# Shaping a nanobody against a phage tail protein

A tryptophan sits in a strand of this Escherichia coli phage tail protein, at a site rich in phenylalanines and edged by charged residues. We follow a nanobody (VHH) against that site, one swap at a time. All structures and outcomes here are computed predictions, not measurements, and only experiments could confirm them.

Target sequence: SHRALSEHKTLSVSWSHYHSLRVFTCDFKVEANERDSFEKFLARHEGYKSFFWRPPGINRKIRVVCRTWSATEHITYTDFSCQFDEVVI

Starting nanobody: QVQLQESGGGLVQAGGSLRLTCALSERISSAIAYGWFRQPPGKEREFVASLIRFGGITHYTDSVKGRFTISRDNAENTLYLQMNSLKTEDTAVYYCAASDDGFYISDGSDAYWGQGTQVTVSS

Numbering runs sequentially along each chain rather than following an antibody scheme. The nanobody's binding loops are CDR1, CDR2 and CDR3, and each trial is compared with the best design so far.

## Trial 1: Y104K

What happens when a CDR3 tyrosine becomes lysine?

Result: Y104K ranks far lower. The tyrosine rests against target F52, R54 and K61, whereas the variant cannot be placed reliably. Losing the ring while bringing positive charge toward two basic residues is a plausible cause.

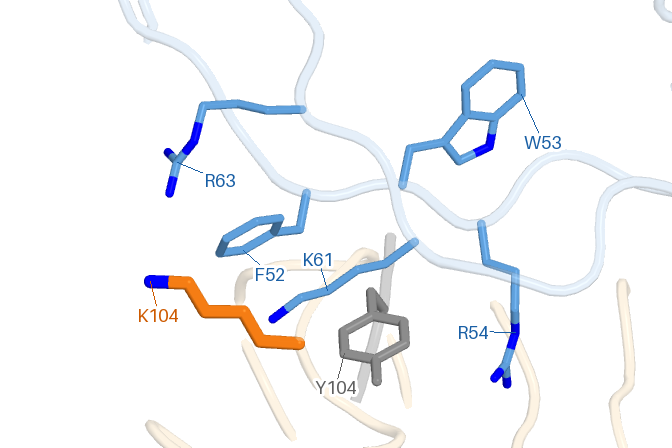
Y104K laid onto the earlier pose near target F52, R54 and K61, with the old side chain gray, the new one orange and target residues blue. The close-ups each come from a single predicted structure, whose polar contacts are dashed; the text goes by what most predictions agree on, which may be fewer bonds.

## Trial 2: G56N

How does asparagine fare in place of a CDR2 glycine?

Result: G56N is predicted to be tolerated, ranking about the same. The glycine only grazes target H8 and T10, and asparagine finds no lasting partner. Glycine stays.

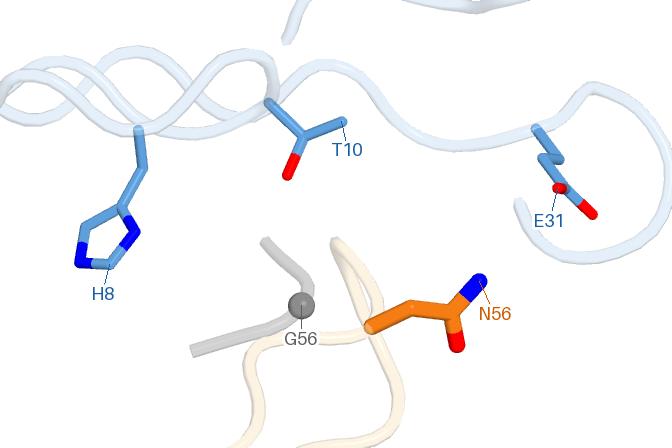
G56N with target H8, T10 and E31.

## Trial 3: Y104I

Can isoleucine stand in for the CDR3 tyrosine?

Result: The calculation disfavors Y104I. The tyrosine's contacts with target F52, R54 and K61 give way to an uncertain binding arrangement. Isoleucine adds no charge, which suggests that the ring itself matters.

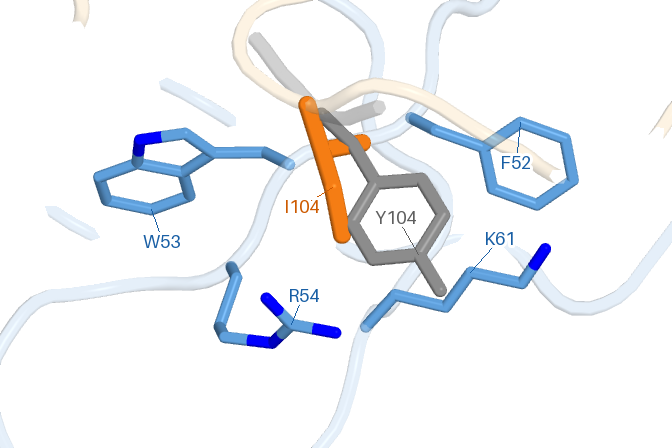
Y104I with target F52, W53, R54 and K61.

## Trial 4: G56S

What does serine do at position 56 of CDR2?

Result: G56S leaves the ranking essentially unchanged. Glycine brushes target H8 and T10, and serine brushes only T10. The position seems peripheral, and glycine is retained.

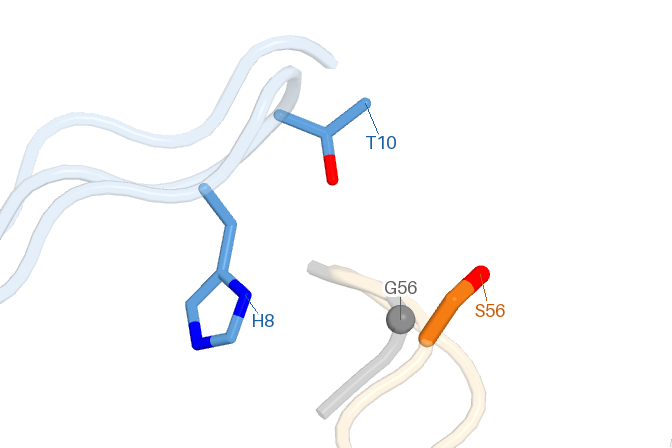
G56S with target H8 and T10.

## Trial 5: S106D

What follows from placing a negative charge in CDR3?

Result: S106D ranks higher and is carried forward. Serine has no consistent target contact, but aspartate forms a salt bridge, a pairing of opposite charges, with target R54. Nanobody D107 also pairs with target K61, and nanobody F54 reaches target F28. An acidic stretch of loop appears to complement this basic patch.

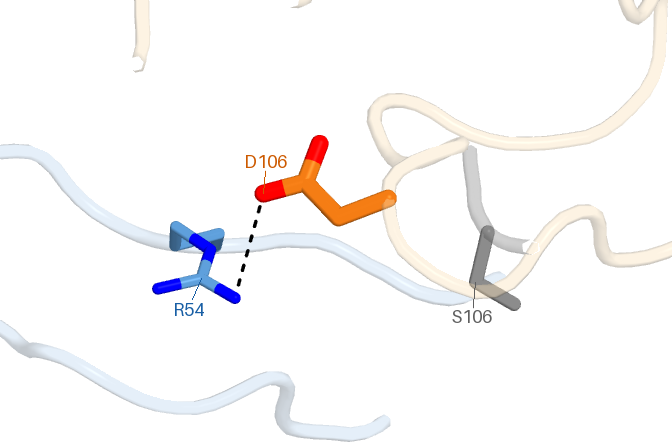
S106D with target R54.

## Trial 6: F54V

How does the design respond to valine in place of the CDR2 phenylalanine?

Result: F54V is predicted to be severely damaging. The phenylalanine nestles against target F28, V30, S37 and F38, while the valine variant has no dependable placement. Valine is hydrophobic too, but probably too short to fill the space.

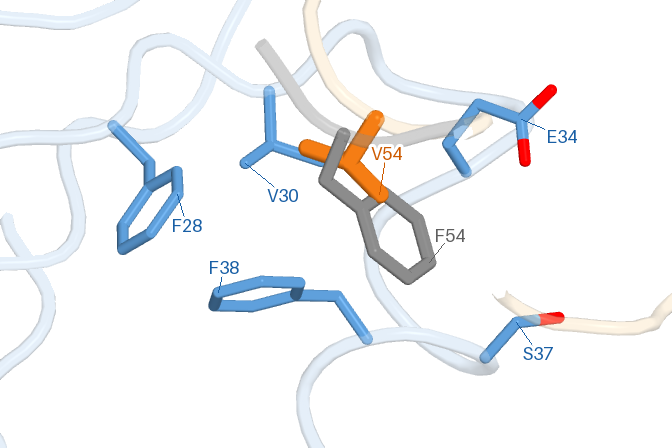
F54V with target F28, V30, S37 and F38.

## Trial 7: D106I

What if the new CDR3 aspartate becomes isoleucine?

Result: The calculation strongly disfavors D106I. Isoleucine leans on target F52 and K61, and nanobody F103 reaches target F84. However, the salt bridge to target R54 disappears, as do the pairing of nanobody D107 with target K61 and the contact of nanobody F54 with target F28. The added packing apparently cannot replace the charge pairing.

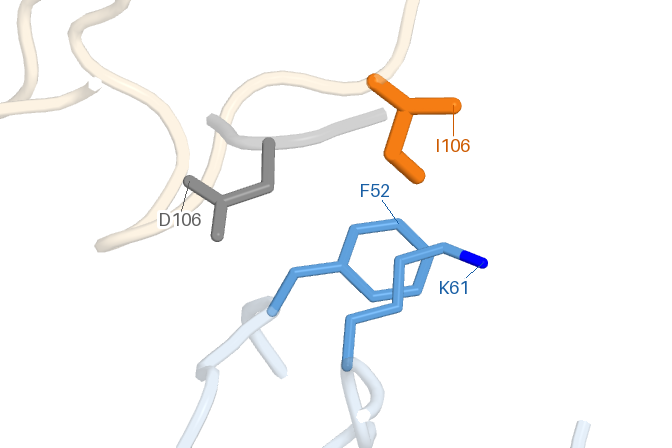
D106I with target F52 and K61, the old binder laid onto the new pose.

## Trial 8: Y104I

How does isoleucine at 104 fare with D106 now nearby in CDR3?

Result: Y104I again ranks lower. Isoleucine meets target F52, R54 and K61 just as tyrosine does, but nanobody D106 and D107 lose their salt bridges. The broad ring may help arrange the loop and the basic side chains around it.

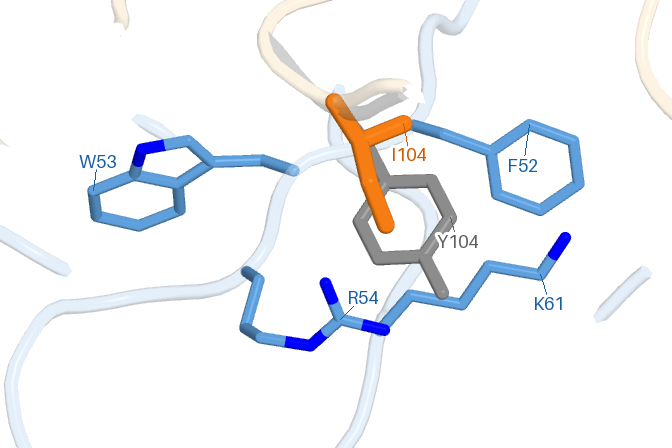
Y104I with target F52, W53, R54 and K61.

## Trial 9: F103E

What does glutamate do in place of the CDR3 phenylalanine?

Result: F103E ranks far lower. The phenylalanine sits among target F28, F41, F51 and W53, and its backbone hydrogen-bonds to that of target F52. With glutamate, no trustworthy pose emerges. Putting a charge into this aromatic pocket would likely cost both packing and the water that stabilizes the charge.

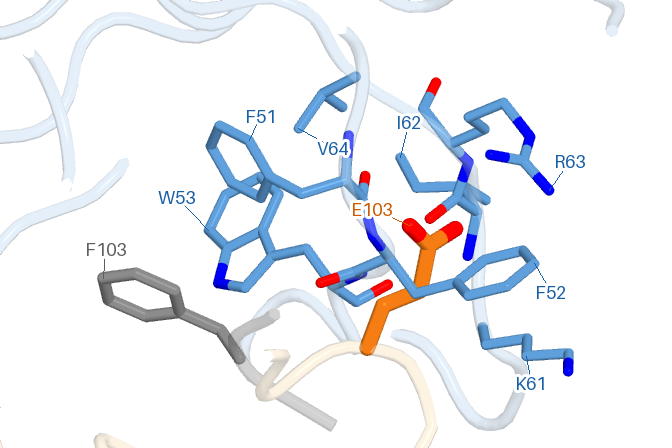
F103E laid onto the earlier pose near target F51, F52 and W53.

## Trial 10: G55Y

What happens when a CDR2 glycine grows into tyrosine?

Result: G55Y is favored by the calculation and joins the best design so far. Glycine offers backbone hydrogen bonds to target H8 and T10. Tyrosine keeps the one to T10, lies against target L11 and F28, and hydrogen-bonds to target W53. A ring with a polar tip seems well suited to this space.

Its neighbors adjust: nanobody F54 loses contact with target F28 and V30, and nanobody F103 trades target F28 for F84.

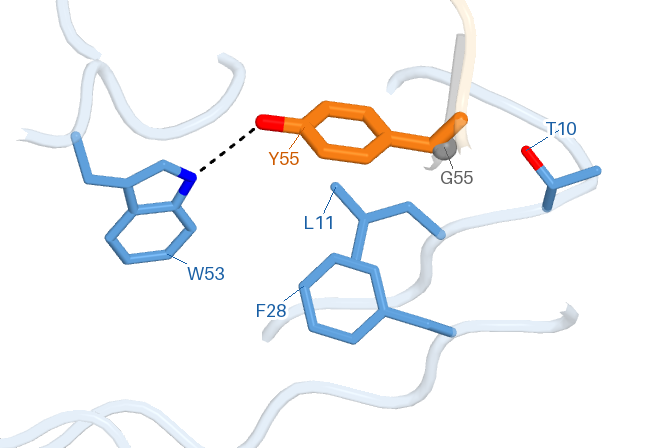
G55Y with target T10, L11, F28 and W53.

## Trial 11: Y104S

Can serine, which also carries a hydroxyl, replace the CDR3 tyrosine?

Result: Y104S is predicted to be highly damaging. Of the tyrosine's partners, target F52, R54 and K61, serine keeps only K61. Nanobody F103 also shifts, leaving target F51 and meeting F28 and F38. Like lysine and isoleucine, serine points to a need for the broad aromatic surface.

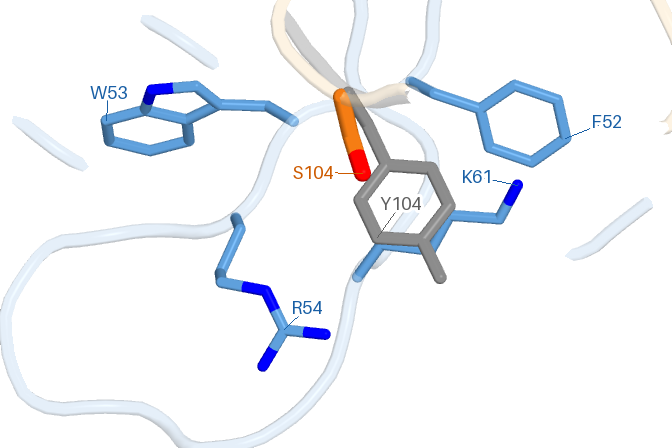
Y104S with target F52, W53, R54 and K61.

## Trial 12: I32T

What comes of changing a CDR1 isoleucine to threonine?

Result: I32T is predicted to be advantageous and is kept. Both side chains touch target F41, but nanobody D101 now rests against target F52 and forms a backbone-to-backbone hydrogen bond with it. The smaller branched residue may let CDR3 settle differently, although the local contact does not explain the gain.

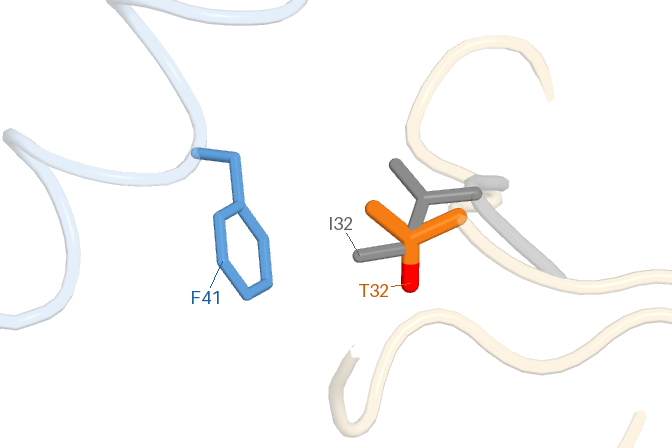
I32T with target F41.

## Trial 13: D106L

How does leucine compare with aspartate at 106 in CDR3?

Result: D106L ranks lower. In the best design so far, the aspartate merely skims target K61, and leucine makes no stable contact. Nanobody D107 gains a salt bridge to K61, while nanobody I57 loses target P56. These changes explain little, but negative charge may help near the basic patch even without a fixed partner.

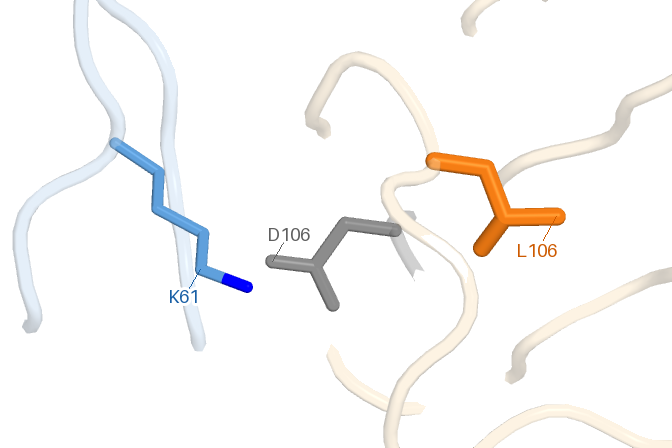
D106L with target K61.

## Trial 14: I57N

What happens when a CDR2 isoleucine becomes the polar asparagine?

Result: The calculation treats I57N as roughly neutral, so isoleucine stays. Its packing against target P56 fades to a glancing touch, and nanobody D101 loses its hold on target F52. Meanwhile, nanobody N74 hydrogen-bonds to target E31, nanobody F103 reaches target F28, and nanobody D106 pairs with target R54. The gains and losses may offset each other.

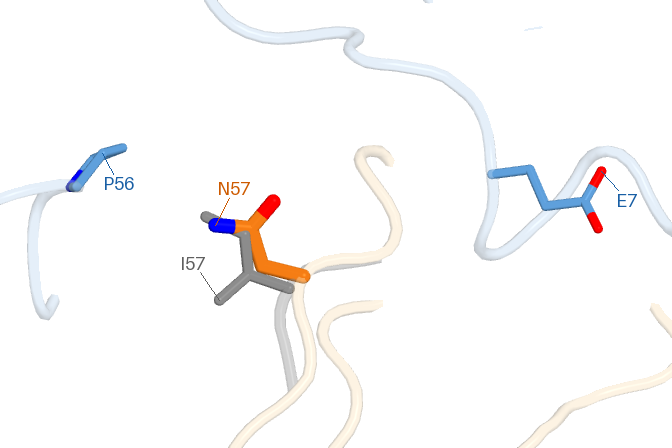
I57N with target E7 and P56.

## Trial 15: F103Y

What difference does a hydroxyl make on the CDR3 phenylalanine?

Result: F103Y is disfavored by the calculation. Tyrosine retains target F41, F51 and W53 and the backbone bond to target F52, but loses target F84. Nanobody D101 no longer rests against F52, though nanobody D106 and D107 regain their salt bridges. Together with the glutamate result, this suggests a pocket that prefers a wholly nonpolar ring.

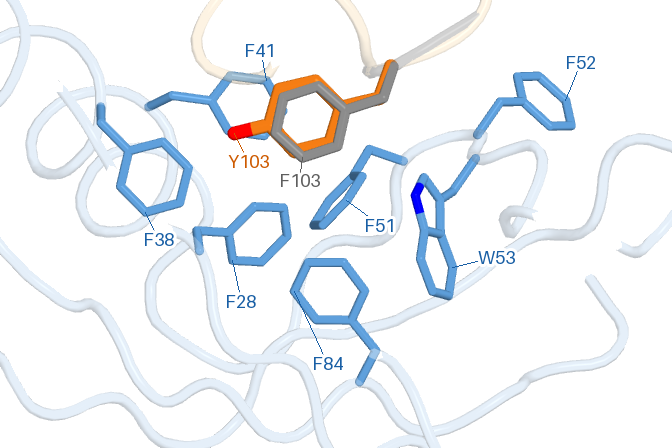
F103Y with target F41, F51, F52, W53 and F84.

## Trial 16: R53S

What if the CDR2 arginine is shortened to serine?

Result: R53S ranks far lower. Arginine forms a salt bridge with target E34 and a hydrogen bond with target S37, whereas serine holds on to nothing. Nanobody D101 also loses its contacts with target F52. Engaging this helix probably takes arginine's reach and positive charge.

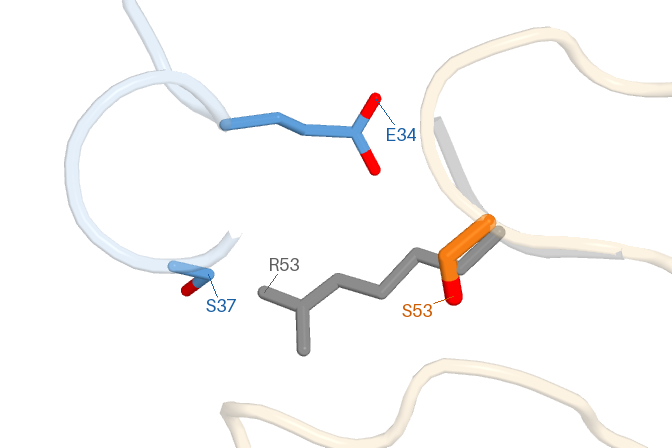
R53S with target E34 and S37.

## Trial 17: D106E

How does a longer acidic side chain fare at 106 in CDR3?

Result: D106E is predicted to be tolerated, with no clear gain, so aspartate remains. Where aspartate only grazes target K61, glutamate lies along target R54 and forms a salt bridge with it. Nanobody D107 pairs with K61 and nanobody F103 reaches target F28, but nanobody D101 lets go of target F52. Charge seems to matter more here than exact length.

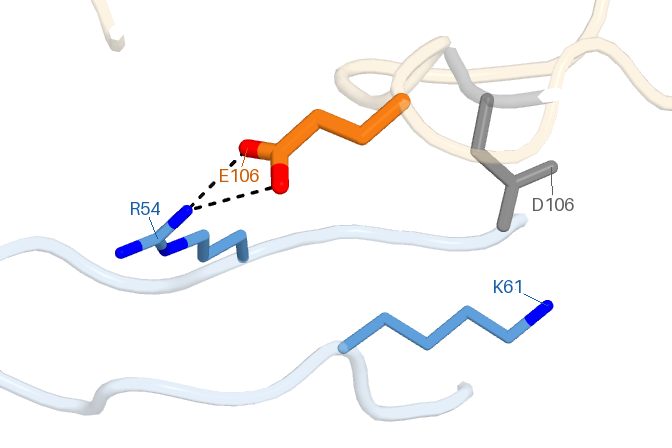
D106E with target R54 and K61.

## Trial 18: T32A

What does alanine do in place of the CDR1 threonine?

Result: T32A ranks lower, and threonine stays. Both residues touch target F41, so the contacts leave the difference unexplained. Since threonine also outranks isoleucine, its intermediate size or its hydroxyl may be what suits this spot.

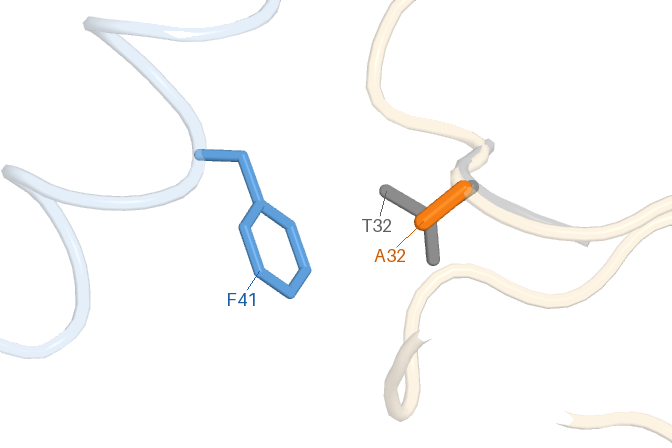
T32A with target F41.

## What this target wants from a binder

The best design overall carries I32T/G55Y/S106D. It ranks far higher than the starting nanobody, and its interface is predicted with confidence.

Final nanobody: QVQLQESGGGLVQAGGSLRLTCALSERISSATAYGWFRQPPGKEREFVASLIRFYGITHYTDSVKGRFTISRDNAENTLYLQMNSLKTEDTAVYYCAASDDGFYIDDGSDAYWGQGTQVTVSS

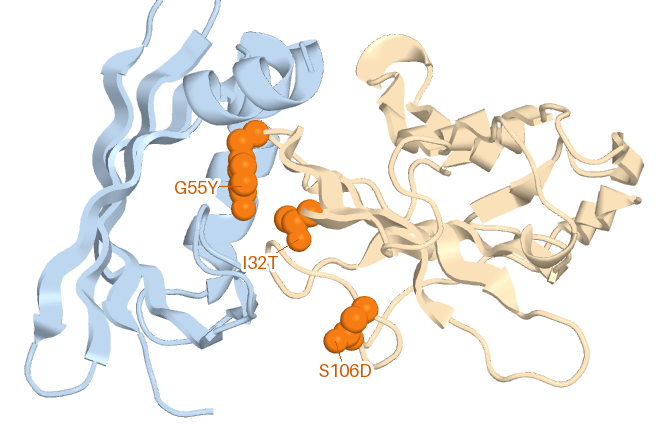
The final complex, with the target pale blue, the nanobody pale orange and the side chains changed by I32T/G55Y/S106D as orange spheres.

The predictions favor an interface built on aromatic side chains. In CDR3, F103 fills the pocket of target F41, F51, W53 and F84, while Y104 lies against target F52, R54 and K61. In CDR2, F54 meets the helix at target E34, S37 and F38, and Y55 combines packing against target L11 and F28 with a hydrogen bond to target W53.

Around these rings, the calculation favors matching charges: arginine at nanobody position 53 for target E34, and an acidic residue at 106 near target R54 and K61, even though D106 holds no salt bridge in the final model. Threonine is the preferred residue tried at nanobody position 32, while 56 and 57 tolerate the small polar residues tried.

The predictions argue against removing the nanobody's rings at 54 or 104, adding polarity at 103, cutting 53 down to serine or 32 to alanine, and placing a hydrophobic side chain at 106.